# Side-chain swaps in a nanobody against a ring-hydroxylating dioxygenase

## The starting interface

The target was a sequence from the large terminal subunit of a phenylpropionate dioxygenase-like ring-hydroxylating dioxygenase of Actinomycetes. All structures and binding outcomes here were predicted by computer, not measured.

Target: MSGRLRVRFGPGDNTVRVGDELYFRIERDAEVSVIHSRCPHRGGPLHLGTVSARGGAELLRCPWHGTEFPLARLCAKGVPAVQVGGEVHAYPPAAPGDSAHSAHQIVFAK

Starting nanobody: QVQLVESGGGLVQAEGSLRLSCLVSGDTSNAAYLGWYRQAPGKQREFVARIESSGGINYADSVRGRFTISKDNSKKTLYLQMGSLQPEDTAVYYCRLKLFQGYWGQGTQVTVSS

Predicted starting complex, target first:
Amino acid sequence: MSGRLRVRFGPGDNTVRVGDELYFRIERDAEVSVIHSRCPHRGGPLHLGTVSARGGAELLRCPWHGTEFPLARLCAKGVPAVQVGGEVHAYPPAAPGDSAHSAHQIVFAK
Amino acid sequence: QVQLVESGGGLVQAEGSLRLSCLVSGDTSNAAYLGWYRQAPGKQREFVARIESSGGINYADSVRGRFTISKDNSKKTLYLQMGSLQPEDTAVYYCRLKLFQGYWGQGTQVTVSS
């Protein structure tokens, strides 16, 4: 598909900016997803949230108001993505002229 | 840096027992869970057991009543006590730590012969 933006998450890459939007990789069980960082509640930055597990379900907590979402629900709305070897390739929505800028910061480790 | 090292795998006869260990290094204070997964040849990696940060313990239906997960925080070790083993339990067993991202150990082979 000519003109479709393809984003590659290599080792250590967790977040990408496409235009004014952020997308991040996250793993649920043995599956990897790439999801939009904008919290469904009020737009807070999900990529800066925390993951917990309760009652057998993984939850992602938004840092702004502490709203928790089943991670499975967020991942079901993820952008098209495939894992090839140690890399994740994703196809987030993009307008003509958009580019992708990856961030290597490990905001979530330690 | 987080590292997970499994040990204790091996060959065991059906109805036998085996205890797996996973040595966890690094900061786990914000872990969502620690757990065990397994992967048989030609199959997807599947959930076995986990201890949630809340203290909740979950098992896959196929192992409930036969396997017991536990941890020793002073030794930074996660355990899986496996009893009444069957050939269907044959797999590589992986330790998993879930912070924001997930971490896997290298795996330990468990083979159950009839």

Numbering runs sequentially along each chain, without an antibody scheme, and residues are the nanobody's unless assigned to the target.

In CDR3, Phe100 rested in a largely nonpolar site formed by target Phe24, Ile26, His47, Gly49, Val51, Leu60 and Phe108. CDR1 and CDR2 lay along target Val51 to Gly56, while Arg50 and Arg96 paired with target Asp29 and Glu27, respectively. Each variant was compared with the parent sequence, the best design up to that point.

## The arginines and the CDR3 flank

Arg50Asn + Arg96Pro replaced both of those salt-bridging arginines. The variant ranked far lower, and no reliable pose emerged. Besides removing charge, the swaps introduced a proline that may have distorted the base of CDR3.

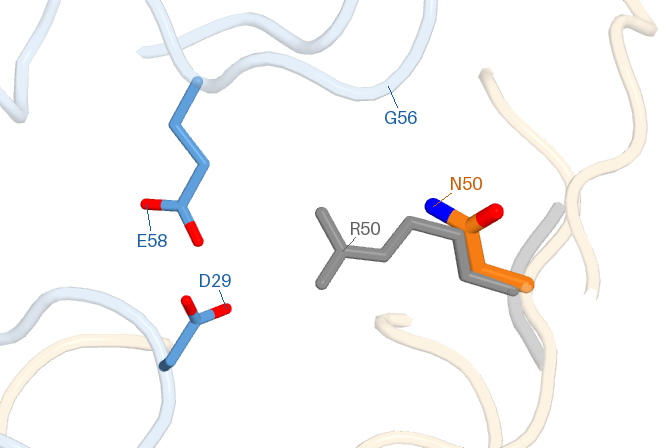
Arg50Asn laid onto the parent's pose near target Asp29, Gly56 and Glu58, with the old side chain gray, the new one orange and target residues blue. The close-ups each come from a single predicted structure, whose polar contacts are dashed; the text goes by what most predictions agree on, which may be fewer bonds.

Gly102Leu + Tyr103Leu altered CDR3 residues that only grazed target Glu27 and Ala109. This was expected to be a much weaker binder, with no dependable placement. Such light contacts do not explain the drop, though the loop may need glycine's flexibility.

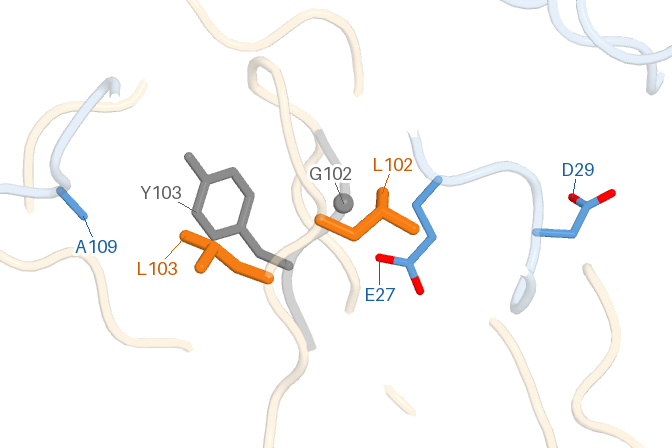
Gly102Leu + Tyr103Leu beside target Glu27, Asp29 and Ala109.

## CDR1 and CDR2 along the target strand

Ala32Trp + Asn58Glu changed a CDR1 alanine lying against target Val51 and Ser52, and a CDR2 asparagine brushing target Gly56. It ranked far lower and could not be positioned with confidence. Tryptophan may have been too bulky for the alanine's space.

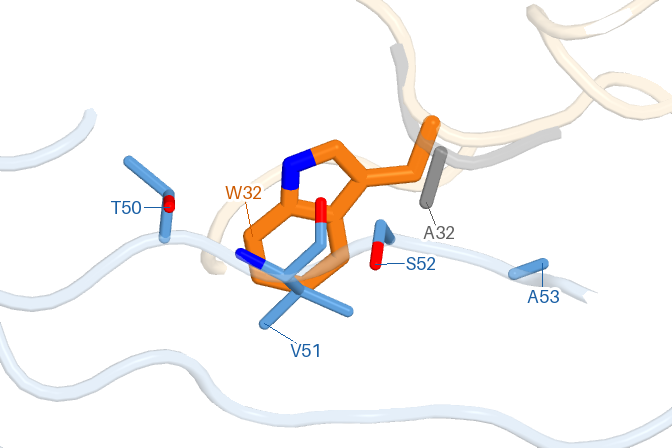
Ala32Trp laid onto the parent's pose by target Thr50, Val51, Ser52 and Ala53.

Tyr33Ala + Ser53Ala removed a ring that leaned on target Ala53 and Glu58, plus a hydroxyl from a serine skimming target Ala53. A much weaker binder was predicted, its orientation unresolved. Losing the ring's broad surface was a plausible cause.

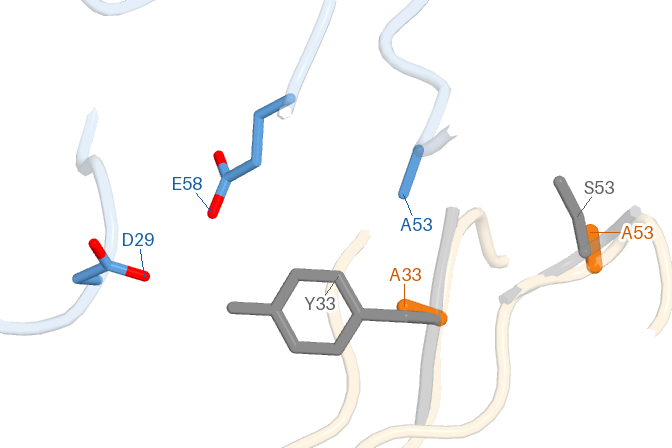
Tyr33Ala + Ser53Ala laid onto the parent's pose near target Asp29, Ala53 and Glu58.

## Position 100 and the surrounding loops

Tyr33Gln + Phe100His exchanged that same tyrosine and the phenylalanine in the nonpolar site. The ranking fell steeply, without a trustworthy complex. Both replacements were more polar and probably suited these packing roles less well.

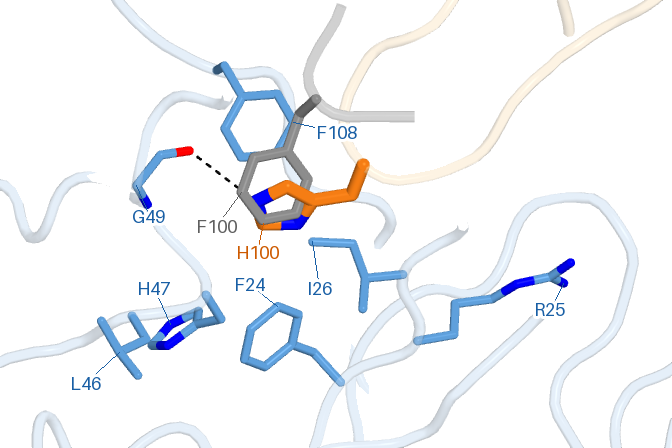
Phe100His among target Phe24, Ile26, His47 and Phe108.

In Glu52Asp + Gln101Met, the original glutamate had contacted target Ala53 and Arg54 and hydrogen-bonded to the backbone of target Gly55 and Gly56. The glutamine had bonded to the backbone of target Arg25. The variant ranked lower. Met101 lay against target Arg25, Ile26, Glu27 and Val32, but Asp52 retained only target Ala53, and the Arg50 salt bridge disappeared. New CDR3 contacts apparently did not offset the lost polar ones.

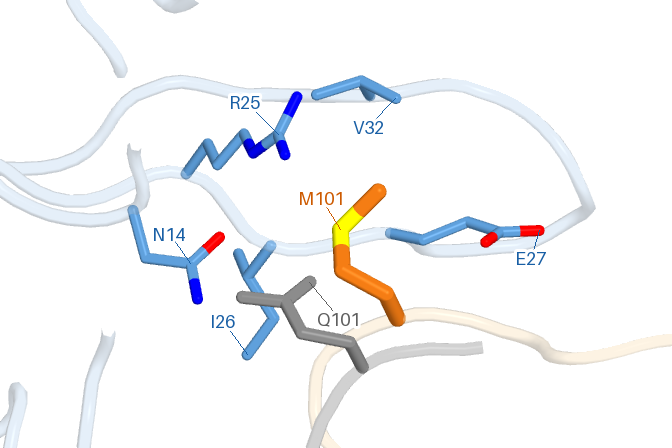
Gln101Met beside target Arg25, Ile26, Glu27 and Val32.

Glu52Tyr + Phe100Tyr put tyrosines in place of that backbone-bonding glutamate and the nonpolar ring. The result was expected to be a far weaker binder and had no credible pose. Burying a hydroxyl at position 100 could be costly, as could crowding at 52.

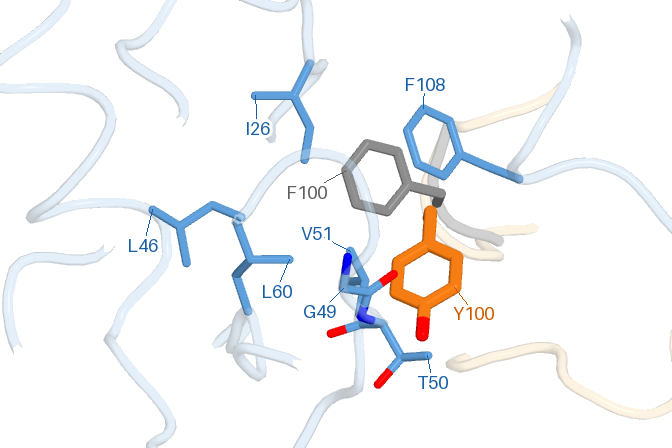
Phe100Tyr laid onto the parent's pose near target Ile26, Val51, Leu60 and Phe108.

Ala32Asn + Arg50Lys enlarged the alanine facing target Val51 and Ser52 and shortened the partner of target Asp29. It ranked far lower, its placement uncertain. Like tryptophan, asparagine may have fitted poorly at position 32.

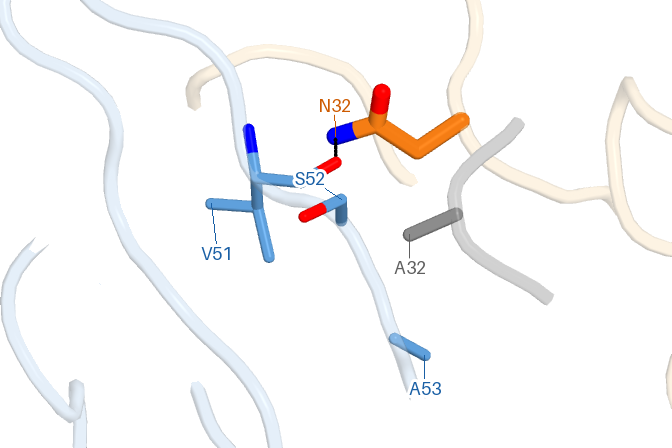
Ala32Asn next to target Val51, Ser52 and Ala53.

Ser54Asn + Phe100Leu changed a CDR2 serine at the fringe of target Ala53 and the ring in the nonpolar site. Predicted binding weakened sharply, and no pose was convincing. Leucine is hydrophobic, but its short, branched shape may have filled the site badly.

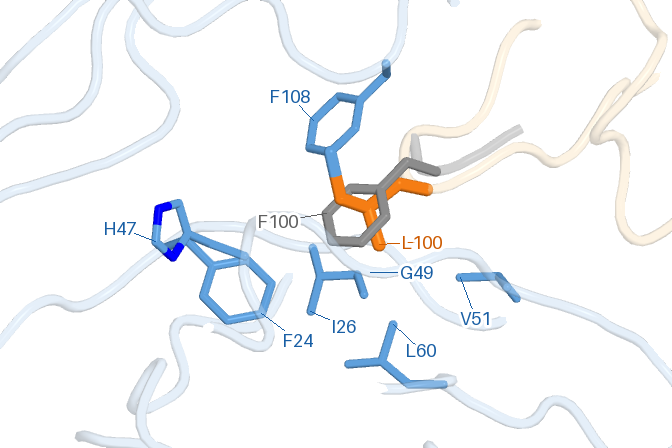
Phe100Leu among target Phe24, Ile26, Val51, Leu60 and Phe108.

Arg50Tyr + Ser53Ile introduced bulky, uncharged residues where arginine had paired with target Asp29 and serine had brushed target Ala53. This ranked far lower, with no settled orientation. Crowding in CDR2 was possible, but the cause remained unclear.

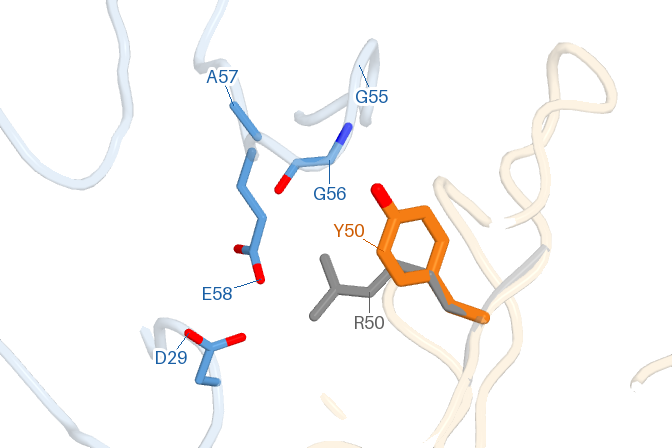
Arg50Tyr laid onto the parent's pose near target Asp29, Gly55, Gly56 and Glu58.

Arg50Lys + Phe100Met again replaced the partner of target Asp29 and the occupant of the nonpolar site. The variant ranked about level with the parent sequence, which was retained. Lys50 made no salt bridge, suggesting that this bond was dispensable. Met100 contacted target Phe24, Ile26, His47 and Gly49 and made a backbone hydrogen bond with target Glu27. Its flexible, nonpolar chain probably adapted to the site.

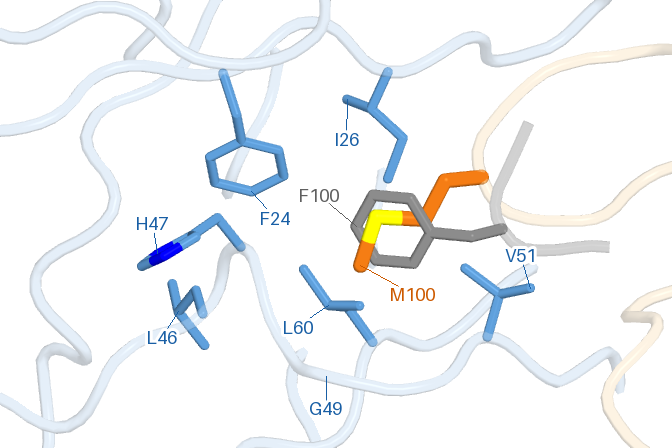
Phe100Met among target Phe24, Ile26, His47 and Gly49.

Arg50Gly + Phe100Tyr removed the side chain reaching target Asp29 and added a hydroxyl to the ring against target Ile26. A far weaker binder was expected, and no reliable complex formed. The hydroxyl was again a suspect, although glycine could also have loosened CDR2.

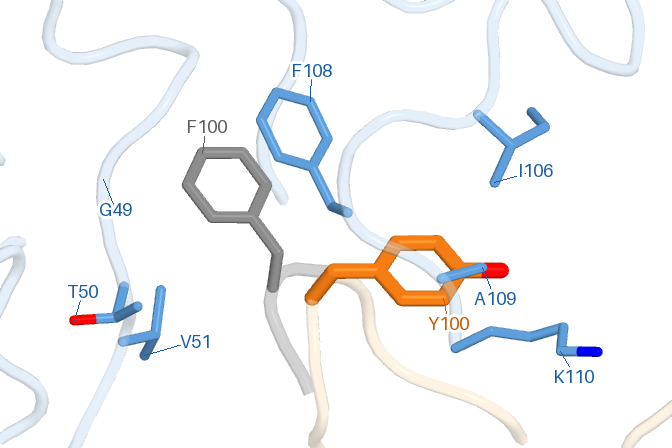
Phe100Tyr laid onto the parent's pose near target Gly49, Val51, Ile106 and Phe108.

Lys98Trp + Phe100Leu replaced a lysine bonded to the backbone of target Glu27, along with the neighboring phenylalanine. It ranked much lower and lacked a dependable pose. Either the loss of lysine's bond or a poor leucine fit might account for this.

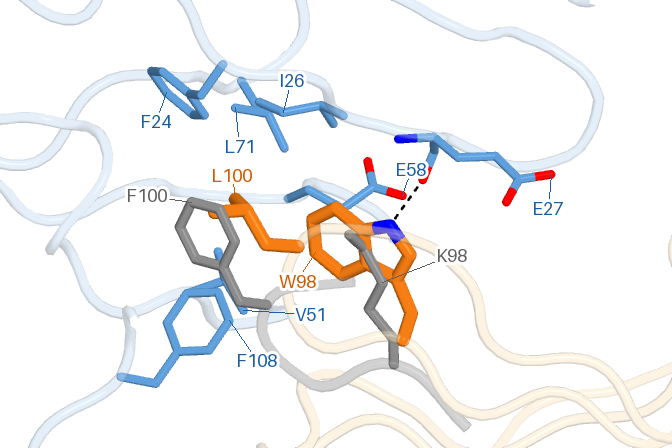
Lys98Trp + Phe100Leu near target Phe24, Ile26, Glu27 and Glu58.

Ser53Asp + Phe100Tyr added charge at the serine skimming target Ala53 and a hydroxyl to the ring in the nonpolar site. The ranking dropped far below the parent's, with placement again doubtful. Tyr100 had now fared badly alongside different partners, implicating it without isolating it.

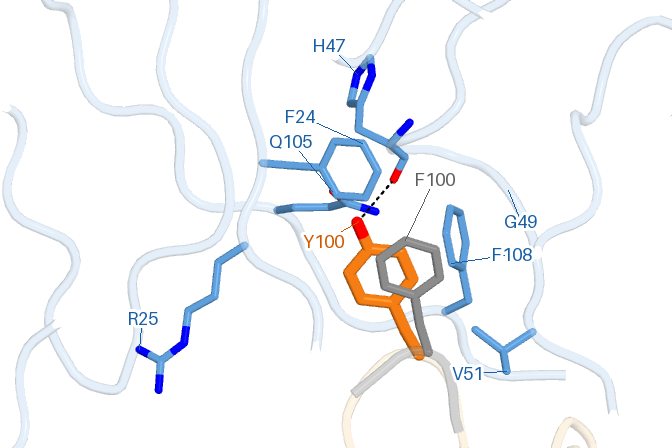
Phe100Tyr near target Phe24, His47, Val51 and Phe108.

## The rim of the interface

Leu99Gly + Gln101Arg changed a CDR3 leucine that grazed target Val51 and the glutamine bonded to the backbone of target Arg25. The variant was expected to be a stronger binder and became the parent sequence. Arg101 hydrogen-bonded to target Asn14 and the backbone of target Pro11, and lay against target Arg25 despite their like charges. Asn30 gained bonds to the backbone of target Gly49 and Val51, while Arg50 lost its salt bridge. Arginine's reach probably helped, though Gly99, still only grazing target Val51, may have relaxed the loop.

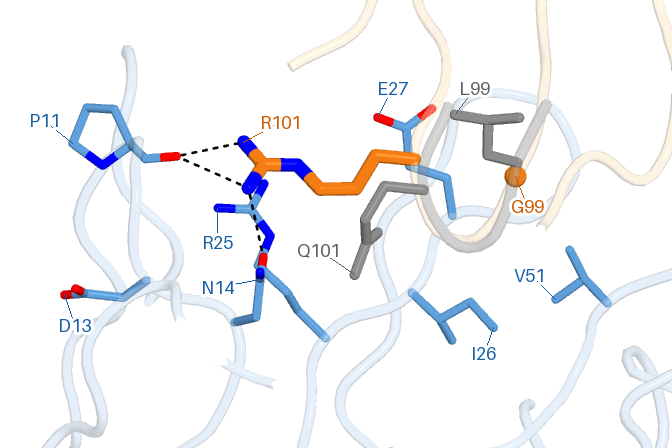
Leu99Gly + Gln101Arg near target Pro11, Asn14, Arg25 and Val51.

On this background, Asp27Trp + Arg50Ala replaced a CDR1 aspartate with no persistent target contact and an arginine now merely brushing target Gly56. The variant ranked higher, and both swaps were kept. The nanobody shifted, leaving Trp27 and Ala50 in only light contact with target Lys110 and Ala53, respectively. Ala31 met target Thr50 and formed a backbone hydrogen bond with target Val51, while Tyr33 gained contact with that valine. Asn30's bonds and Ala32's contact with the valine were lost. The gain probably came from this reseating more than from the new side chains' own contacts.

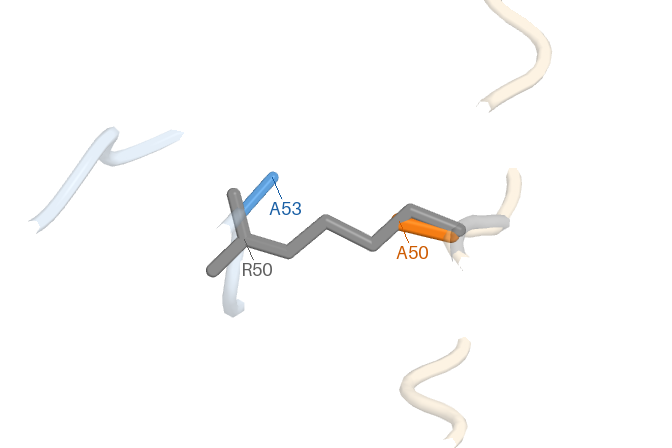
Arg50Ala near target Ala53, with the old binder laid onto the new pose.

## The assembled interface

The best design carried Asp27Trp + Arg50Ala + Leu99Gly + Gln101Arg. It ranked far higher than the starting nanobody, and its interface was predicted with confidence.

Final nanobody: QVQLVESGGGLVQAEGSLRLSCLVSGWTSNAAYLGWYRQAPGKQREFVAAIESSGGINYADSVRGRFTISKDNSKKTLYLQMGSLQPEDTAVYYCRLKGFRGYWGQGTQVTVSS

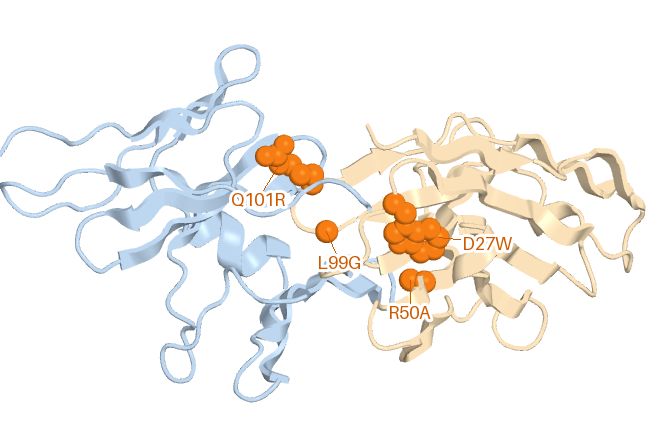
The final complex, with the target pale blue, the nanobody pale orange and side chains differing from the start as orange spheres.

## What this target wants

The predictions favored a nonpolar side chain at position 100, against target Phe24, Ile26, His47, Val51 and Leu60. Phenylalanine served, and methionine was tolerated in one variant. Around it, they favored a long hydrogen-bond donor, Arg101, reaching target Pro11, Asp13 and Asn14, with Lys98 and Gly102 bonding to target Glu27. Arg96 supplied a positive charge for target Glu58.

Along target Thr50 to Gly56, the favored arrangement had small residues at 31, 32 and 50, aromatic packing from Tyr33 and framework Phe47, and Asn58 bonded to the backbone of target Ala53. Glu52 paired with target Arg61. A salt bridge to target Asp29 was not required.

The predictions argued against histidine, tyrosine or leucine at 100, larger residues at 32, losing the ring at 33, proline at 96, tryptophan at 98 and leucines at 102 and 103. Because every swap was tested with a partner, these position-by-position preferences remain inferences.